Client: Which feature of this target's surface should a binder designer notice first?

Consultant: An exposed phenylalanine near the start of the chain. It sits on a strand with a leucine beside it, so it offers a greasy foothold on a surface that also carries charged and polar side chains. The target is SecB, a protein-export chaperone, here from Acinetobacter. The binder is a nanobody, a single antibody domain that grips through three loops, CDR1 to CDR3. Everything here, structures and outcomes alike, is computed; nothing has been measured in a binding experiment.

Client: These are the two chains, each numbered sequentially from its first residue.

Target, SecB: MNIQLTSTKTLFLKVQPPQDDSIEQEEKFSFDYQVEYPESIKNKFIIVIKSLIEHKSGYHLDTIFLAEFKIDSDINDEFKSSKFPFVNAPAIAYPFFRTFIASTLVNCGLEVMYLPSVNFEAMYKKKKENSV

Starting nanobody: QVQLVESGGGLVRPGGSLRLSCAASGSISVIHSMGWYRQAPGKQRELVARIYFNGRTNYADSVKGRFTISRDNAKNAVYLQMNSLKPEDTAVYYCNALIYSDVVREYWGQGTQVTVSS

In silico complex, binder last:
Amino acid sequence: MNIQLTSTKTLFLKVQPPQDDSIEQEEKFSFDYQVEYPESIKNKFIIVIKSLIEHKSGYHLDTIFLAEFKIDSDINDEFKSSKFPFVNAPAIAYPFFRTFIASTLVNCGLEVMYLPSVNFEAMYKKKKENSV
Amino acid sequence: QVQLVESGGGLVRPGGSLRLSCAASGSISVIHSMGWYRQAPGKQRELVARIYFNGRTNYADSVKGRFTISRDNAKNAVYLQMNSLKPEDTAVYYCNALIYSDVVREYWGQGTQVTVSS
Repeated sequence: MNIQLTSTKTLFLKVQPPQDDSIEQEEKFSFDYQVEYPESIKNKFIIVIKSLIEHKSGYHLDTIFLAEFKIDSDINDEFKSSKFPFVNAPAIAYPFFRTFIASTLVNCGLEVMYLPSVNFEAMYKKKKENSV
Repeated sequence: QVQLVESGGGLVRPGGSLRLSCAASGSISVIHSMGWYRQAPGKQRELVARIYFNGRTNYADSVKGRFTISRDNAKNAVYLQMNSLKPEDTAVYYCNALIYSDVVREYWGQGTQVTVSS
């Protein structure tokens, strides 16, 4: 089974400067993702990544980022329950998301944050357990 | 089609408490954050409290220590516990949510009146 990233889009970006003179804060990065299947297209699916970034400068970034994938055949229930959409696809999408964040921070005049490595296998197992 | 449904507003004496509730319903894929804004007569709408998907909260300075935002992820709901209410808290309170369903949109409730008066 071959999955191919075909596009990425920023669906939402909010950049919030610090509200007061309190400038220094602990850096935090939070994200999660969902798999969605557009009904009108049978061989494509999307990964929707939401994130919240608390930059040490006091800036906050709220984001929703989309990665679109194409597969070789029509998506069926076997595919939907497999690791491909929940492990392989987000693993392919994450470097593009990381680059988007890094570029956004640079364009805001902020130091680049090192985003952590992500174990998508572990995240998949956690999501699978929560849906039982 | 996402809808936000608010409840819990009303009339209360100074020093009293109210609890606002808001639930998101409809076709929801991703909720990034939910919260409350308020608008008093003759003033601009202002943020009161917001809670994000990771549990982080943000409060207006005027309500810190008196108001507490919380959520129930299973119900796609957010709650605002308002204690030690002051006449200055009198406003229409609006639920707000940043949600992806088929597009990303900020959704607004119709508003609920909170009146703090002797």

How does the starting design sit on the target?

Consultant: In the model, that phenylalanine is target F12, touched by binder L98 and V104 from CDR3. V104 also reaches target L11 and I64, while binder Y100 covers L11 and V48. In CDR2, binder F53 lies over target S30, F31, K50, S51 and L52, Y52 touches L52, N54 hydrogen-bonds to S30, and R56 forms a salt bridge with E54. In CDR1, binder S29 hydrogen-bonds to target E36, V30 lies against Q34, V48 and K50, and H32 sits by D62 and I64. This design is the first template.

Client: Start with CDR2. Does F to L at position 53 sacrifice binding strength?

Consultant: Yes, and the predicted loss is large. In the template, binder F53 spreads across target S30, F31, K50, S51 and L52. With L53 the model finds no placement it can trust, so there are no new contacts to compare. A likely reason is that leucine, smaller and without an aromatic ring, covers too little of this patch. The template stays as it is.

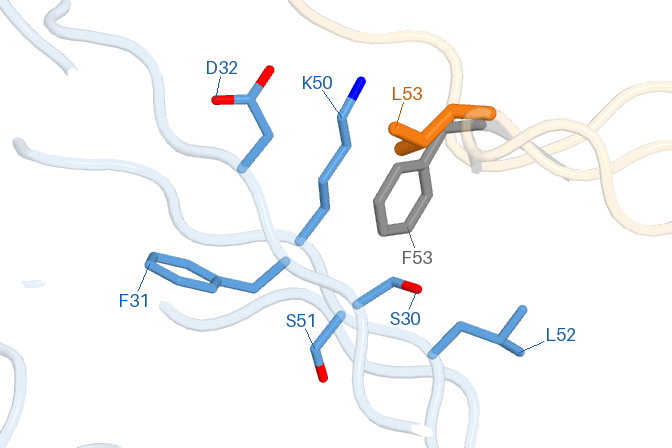
F53L laid onto the earlier design's pose, with the old side chain in gray, the new one in orange and target residues S30, F31, D32, K50, S51 and L52 in blue. Each close-up shows one of several predicted models, with close polar atoms joined by dashes; the text follows the consensus of the predictions, so the two can differ.

Client: Now CDR1. Tell me if H to F at position 32 compromises binding.

Consultant: It doesn't; predicted binding is better. H32 hydrogen-bonds to the backbone of target S51 and touches D62 and I64. F32 gives up that bond but lies against K50, S51, L52, D62 and I64. The larger aromatic, nonpolar surface probably more than repays the lost bond. There are costs nearby: V30 leaves V48, the backbone bond from I31 to K50 goes, and F53 leaves S30. Meanwhile S29 gains a hydrogen bond to Q34. This variant becomes the template.

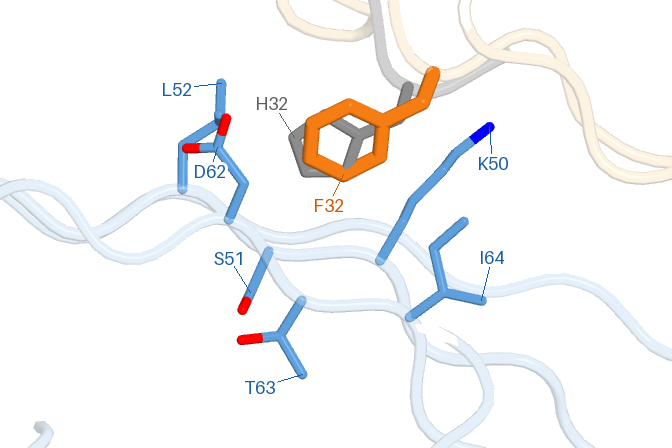
H32F, shown with target residues K50, S51, L52, D62, T63 and I64.

Client: With F32 in place, the neighborhood of position 53 has changed a little. Relative to the new template, would F to L at position 53 be expected to raise or lower binding to the target?

Consultant: Lower it, most likely, and by a wide margin. F53 still covers target F31, K50, S51 and L52 in this template, and the leucine variant again has no reliable modelled placement. The same inference holds: leucine offers less surface and no ring. The neighboring F32 doesn't appear to make up for that. The template is unchanged.

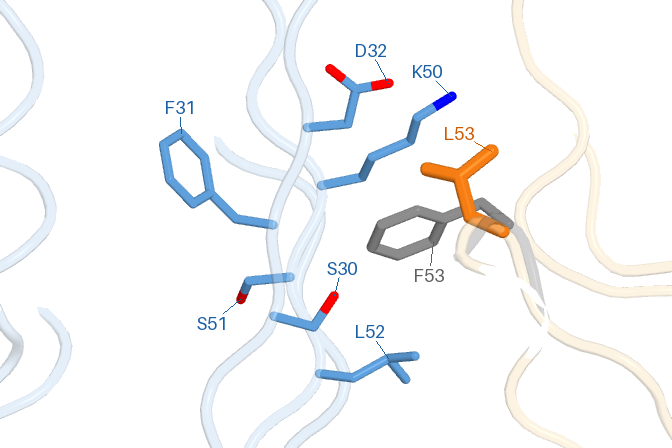
F53L laid onto the pose of the design carrying F32, with target residues S30, F31, D32, K50, S51 and L52.

Client: Move to CDR3. Answer with up, down, or flat: how does the Y to F variant at position 100 affect binding?

Consultant: Down, and steeply, according to the prediction. The puzzle is that F100 touches the same target residues as Y100 did, L11 and V48. The mutation removes only a hydroxyl, which makes the side chain less polar, yet the template shows no hydrogen bond from that hydroxyl to the target. Elsewhere, F32 loses S51 and V104 loses F12. Those small losses go along with the result but don't fully explain it. The variant is dropped.

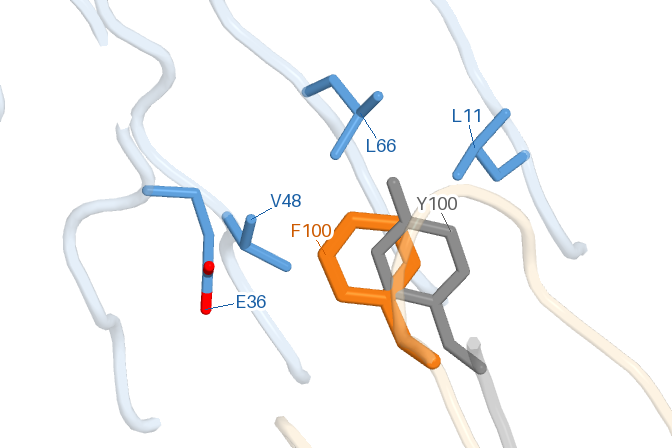
Y100F, shown with target residues L11, E36, V48 and L66.

Client: Back to position 53, this time keeping the ring. True or false: compared with the template, F to Y changes binding to the target very little.

Consultant: False; predicted binding deteriorates badly. F53 lies over target F31, K50, S51 and L52, and for Y53 the model has no dependable placement. Tyrosine keeps the aromatic ring and adds a polar hydroxyl, so the likely inference is that this spot has no good place for the extra group. The template keeps F53.

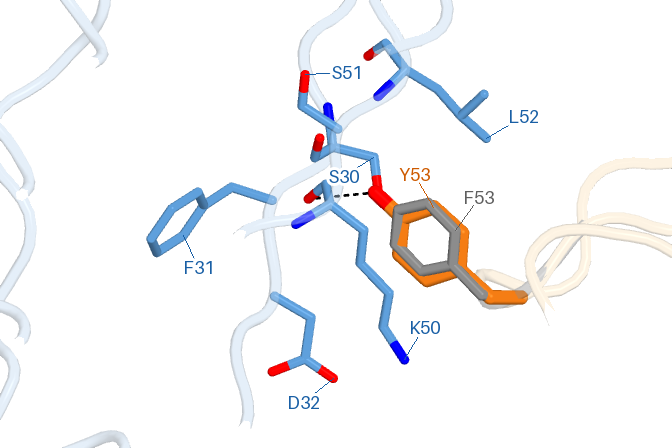
F53Y laid onto the earlier design's pose, with target residues S30, F31, D32, K50, S51 and L52.

Client: Label the V to I variant at position 104 as gain, loss, or neutral with respect to binding.

Consultant: Loss, and a large one by prediction. V104 in CDR3 touches target L11, F12 and I64, and I104 touches the same three. Both side chains are nonpolar, so the chemistry suits the patch either way. Isoleucine is slightly larger, and crowding is a possible cause, though the contacts don't show it. The one listed change is a lost hydrogen bond from S29 to Q34, far too little to account for the drop with any certainty. The template stands.

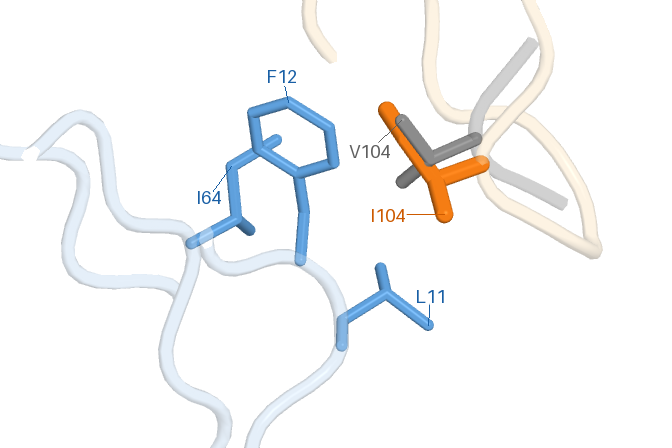
V104I, shown with target residues L11, F12 and I64.

Client: L98 meets that exposed phenylalanine too. Does L to W at position 98 sacrifice binding strength?

Consultant: Yes, heavily, in the prediction. Both L98 and W98 touch target F12, so on paper the contact survives. Tryptophan is much bulkier, and the space may not suit it, but that is a guess from size alone; the contacts themselves don't explain the fall. The template keeps L98.

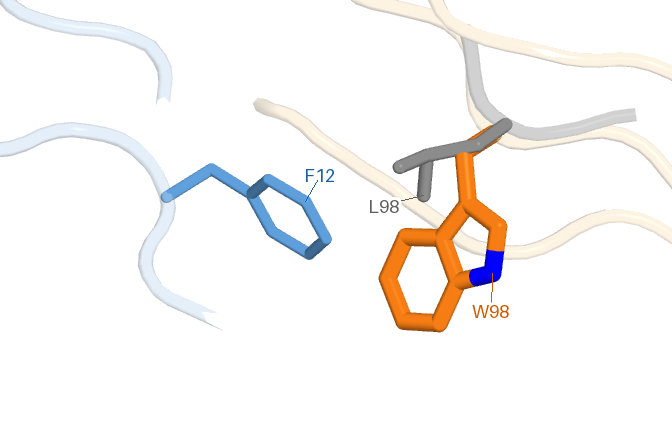
L98W, shown with target residue F12.

Client: Return to CDR1 and the serine at its edge. Tell me if S to I at position 29 compromises binding.

Consultant: It doesn't; the prediction is that it strengthens binding. S29 makes a backbone hydrogen bond to target Q34, and its side chain bonds to Q34 and E36. I29 keeps the backbone bond, loses the side-chain ones and rests against E36 instead. V30 also loses its touch on Q34. Isoleucine brings more nonpolar surface, which may help, but a greasy side chain beside a glutamate is not an obvious match, and the contacts leave the gain largely unexplained. The template now carries both I29 and F32.

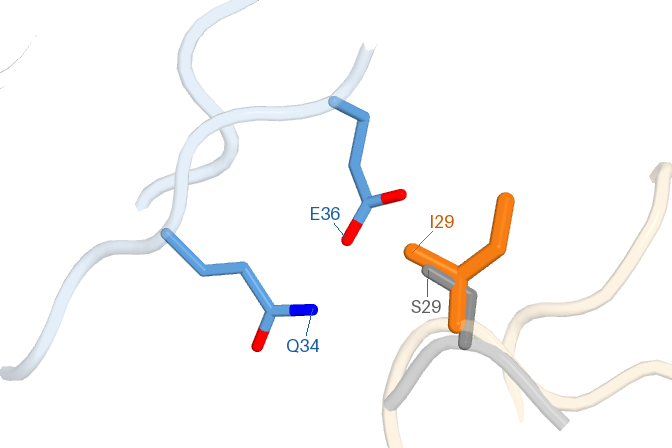
S29I, shown with target residues Q34 and E36.

Client: Position 100 again, with a charged side chain. Relative to the template, would Y to R be expected to raise or lower binding to the target?

Consultant: Lower it, most likely, and by a lot. Y100 covers target L11 and V48, both nonpolar. R100 leaves the model without a placement it can stand behind. Arginine brings a positive charge and no aromatic ring, a poor match for two greasy neighbors, which is the probable reason. Y100 stays in the template.

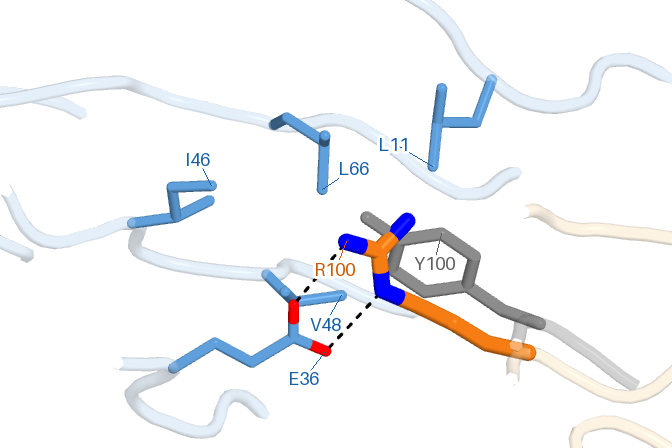
Y100R, shown with target residues L11, E36, I46, V48 and L66.

Client: Does position 32 need a ring, or just something greasy? Answer with up, down, or flat: how does the F to L variant there affect binding?

Consultant: Down, sharply, by prediction. F32 reaches target K50, S51, L52, D62 and I64, while L32 yields no trustworthy modelled position. Leucine is still nonpolar, so greasiness alone seems not to be enough; the smaller size and missing ring are the likely trouble. The template keeps F32.

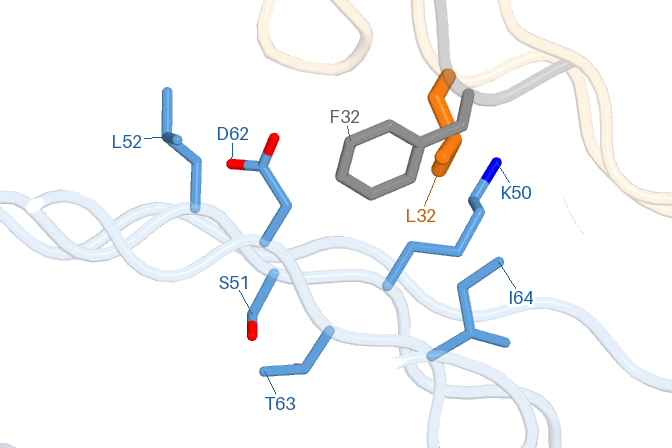
F32L, shown with target residues K50, S51, L52, D62, T63 and I64.

Client: The template has I29 now, so consider tyrosine once more. True or false: F to Y at position 53 changes binding to the target very little.

Consultant: False; predicted binding is far weaker. F53 now covers target F31, D32, K50, S51 and L52. This time the model does place Y53, but with the binder in a different pose, where the tyrosine touches F12, D62 and I64 and hydrogen-bonds to D62. That new polar bond evidently doesn't compensate for the original arrangement. As before, the added hydroxyl is the likely obstacle. The template is retained.

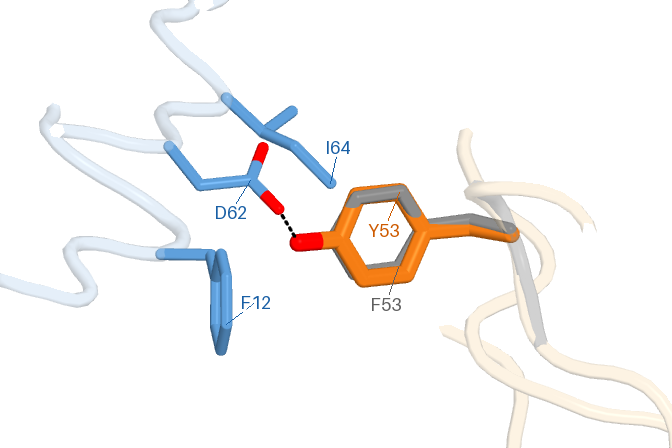
F53Y in its new pose, with the old binder laid onto it and target residues F12, D62 and I64 shown.

Client: What about a small polar side chain? Label the F to N variant at position 53 as gain, loss, or neutral with respect to binding.

Consultant: Loss, and a large predicted one. The contacts of F53 with target F31, D32, K50, S51 and L52 have no counterpart, because the model can't settle N53 on the surface. Asparagine is smaller, polar and not aromatic, so it probably can't replace the broad cover that phenylalanine gives. F53 remains.

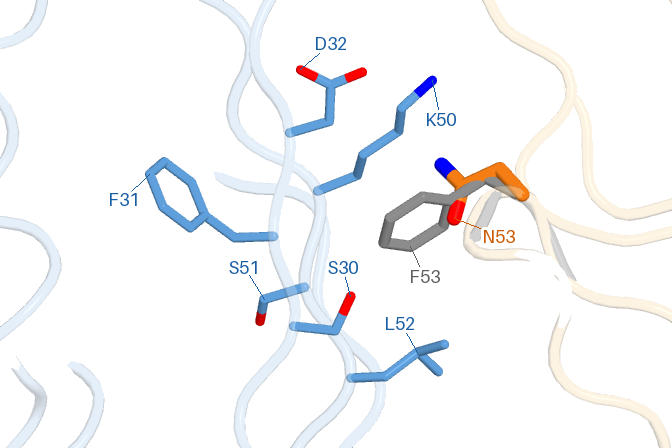
F53N laid onto the earlier design's pose, with target residues S30, F31, D32, K50, S51 and L52.

Client: And threonine, which is compact but partly nonpolar? Does F to T at position 53 sacrifice binding strength?

Consultant: Yes, again by a wide predicted margin. T53 has no confident modelled position over the patch that F53 covers. Its single methyl group is a small substitute for a ring, which is the likely reason. The template doesn't change.

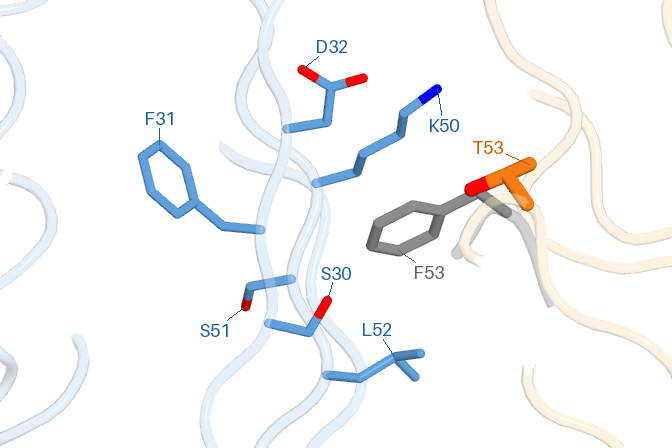
F53T laid onto the earlier design's pose, with target residues S30, F31, D32, K50, S51 and L52.

Client: Tell me if putting the original histidine back, F to H at position 32, compromises binding now that I29 is present.

Consultant: Yes, predicted binding is compromised, though less severely than with leucine here. H32 hydrogen-bonds to the backbone of target S51 and T63 and still touches D62 and I64, but F32's contacts with K50 and L52 go. V30 gains K50 and F53 regains S30. Even so, the bonds probably don't repay the lost nonpolar cover. F32 is kept.

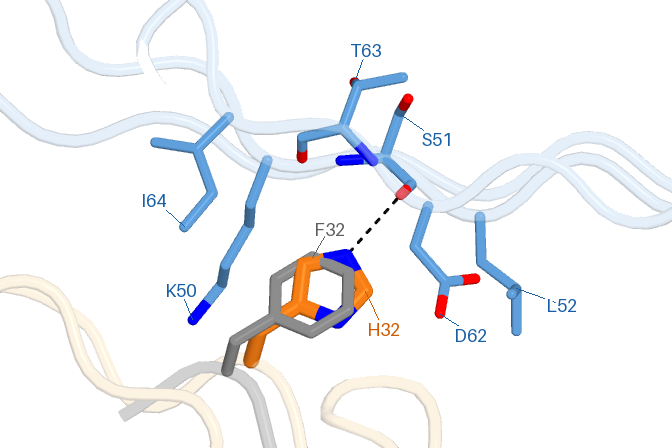
F32H, shown with target residues K50, S51, L52, D62, T63 and I64.

Client: Last, the tyrosine beside F53. Relative to the template, would Y to E at position 52 be expected to raise or lower binding to the target?

Consultant: Lower it, most likely, and greatly. Y52 touches target L52. E52 has no lasting contact with the target, and the whole binder shifts to another pose. A negatively charged side chain is a poor partner for a leucine, which probably contributes. The template holds.

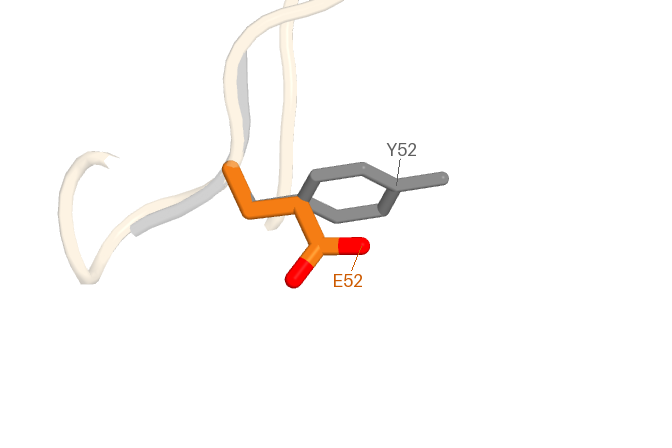
Y52E in its new pose with the old binder laid onto it; no target residue is close enough to be drawn.

Client: So which design is the overall best?

Consultant: The one carrying S29I and H32F together, predicted to be far better than the start.

Final nanobody: QVQLVESGGGLVRPGGSLRLSCAASGSIIVIFSMGWYRQAPGKQRELVARIYFNGRTNYADSVKGRFTISRDNAKNAVYLQMNSLKPEDTAVYYCNALIYSDVVREYWGQGTQVTVSS

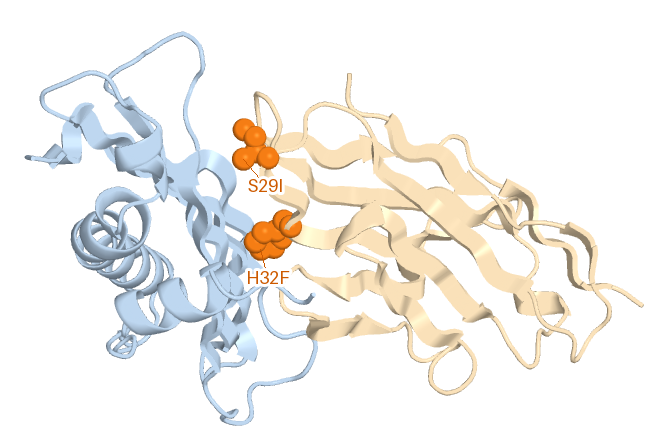
The whole final complex, with the target in pale blue, the binder in pale orange and the side chains that differ from the start, I29 and F32, as orange spheres.

Client: What does this target want from a binder?

Consultant: The predictions favor aromatic, nonpolar side chains at the center. Binder position 53 is the strictest: over target F31, K50, S51 and L52, only phenylalanine holds up, while leucine, tyrosine, asparagine and threonine all fall far behind. Position 32 also favors phenylalanine; histidine is worse and leucine much worse, so avoid giving up either the ring or the greasy surface there.

Around target L11, F12, V48 and I64, the predictions favor leaving CDR3 alone: Y100, V104 and L98. Arginine at 100 puts charge against nonpolar neighbors. The losses from Y100F, V104I and L98W are just as clear in the ranking but poorly explained, since the direct contacts barely change. The lesson is that similar contacts don't guarantee a similar result.

At the edge, isoleucine is favored over serine at position 29, for reasons that remain uncertain. Y52 should not become glutamate, though no other replacement is tested. N54, bonded to target S30, and R56, paired with the oppositely charged E54, look sensible to keep, but no variant probes them.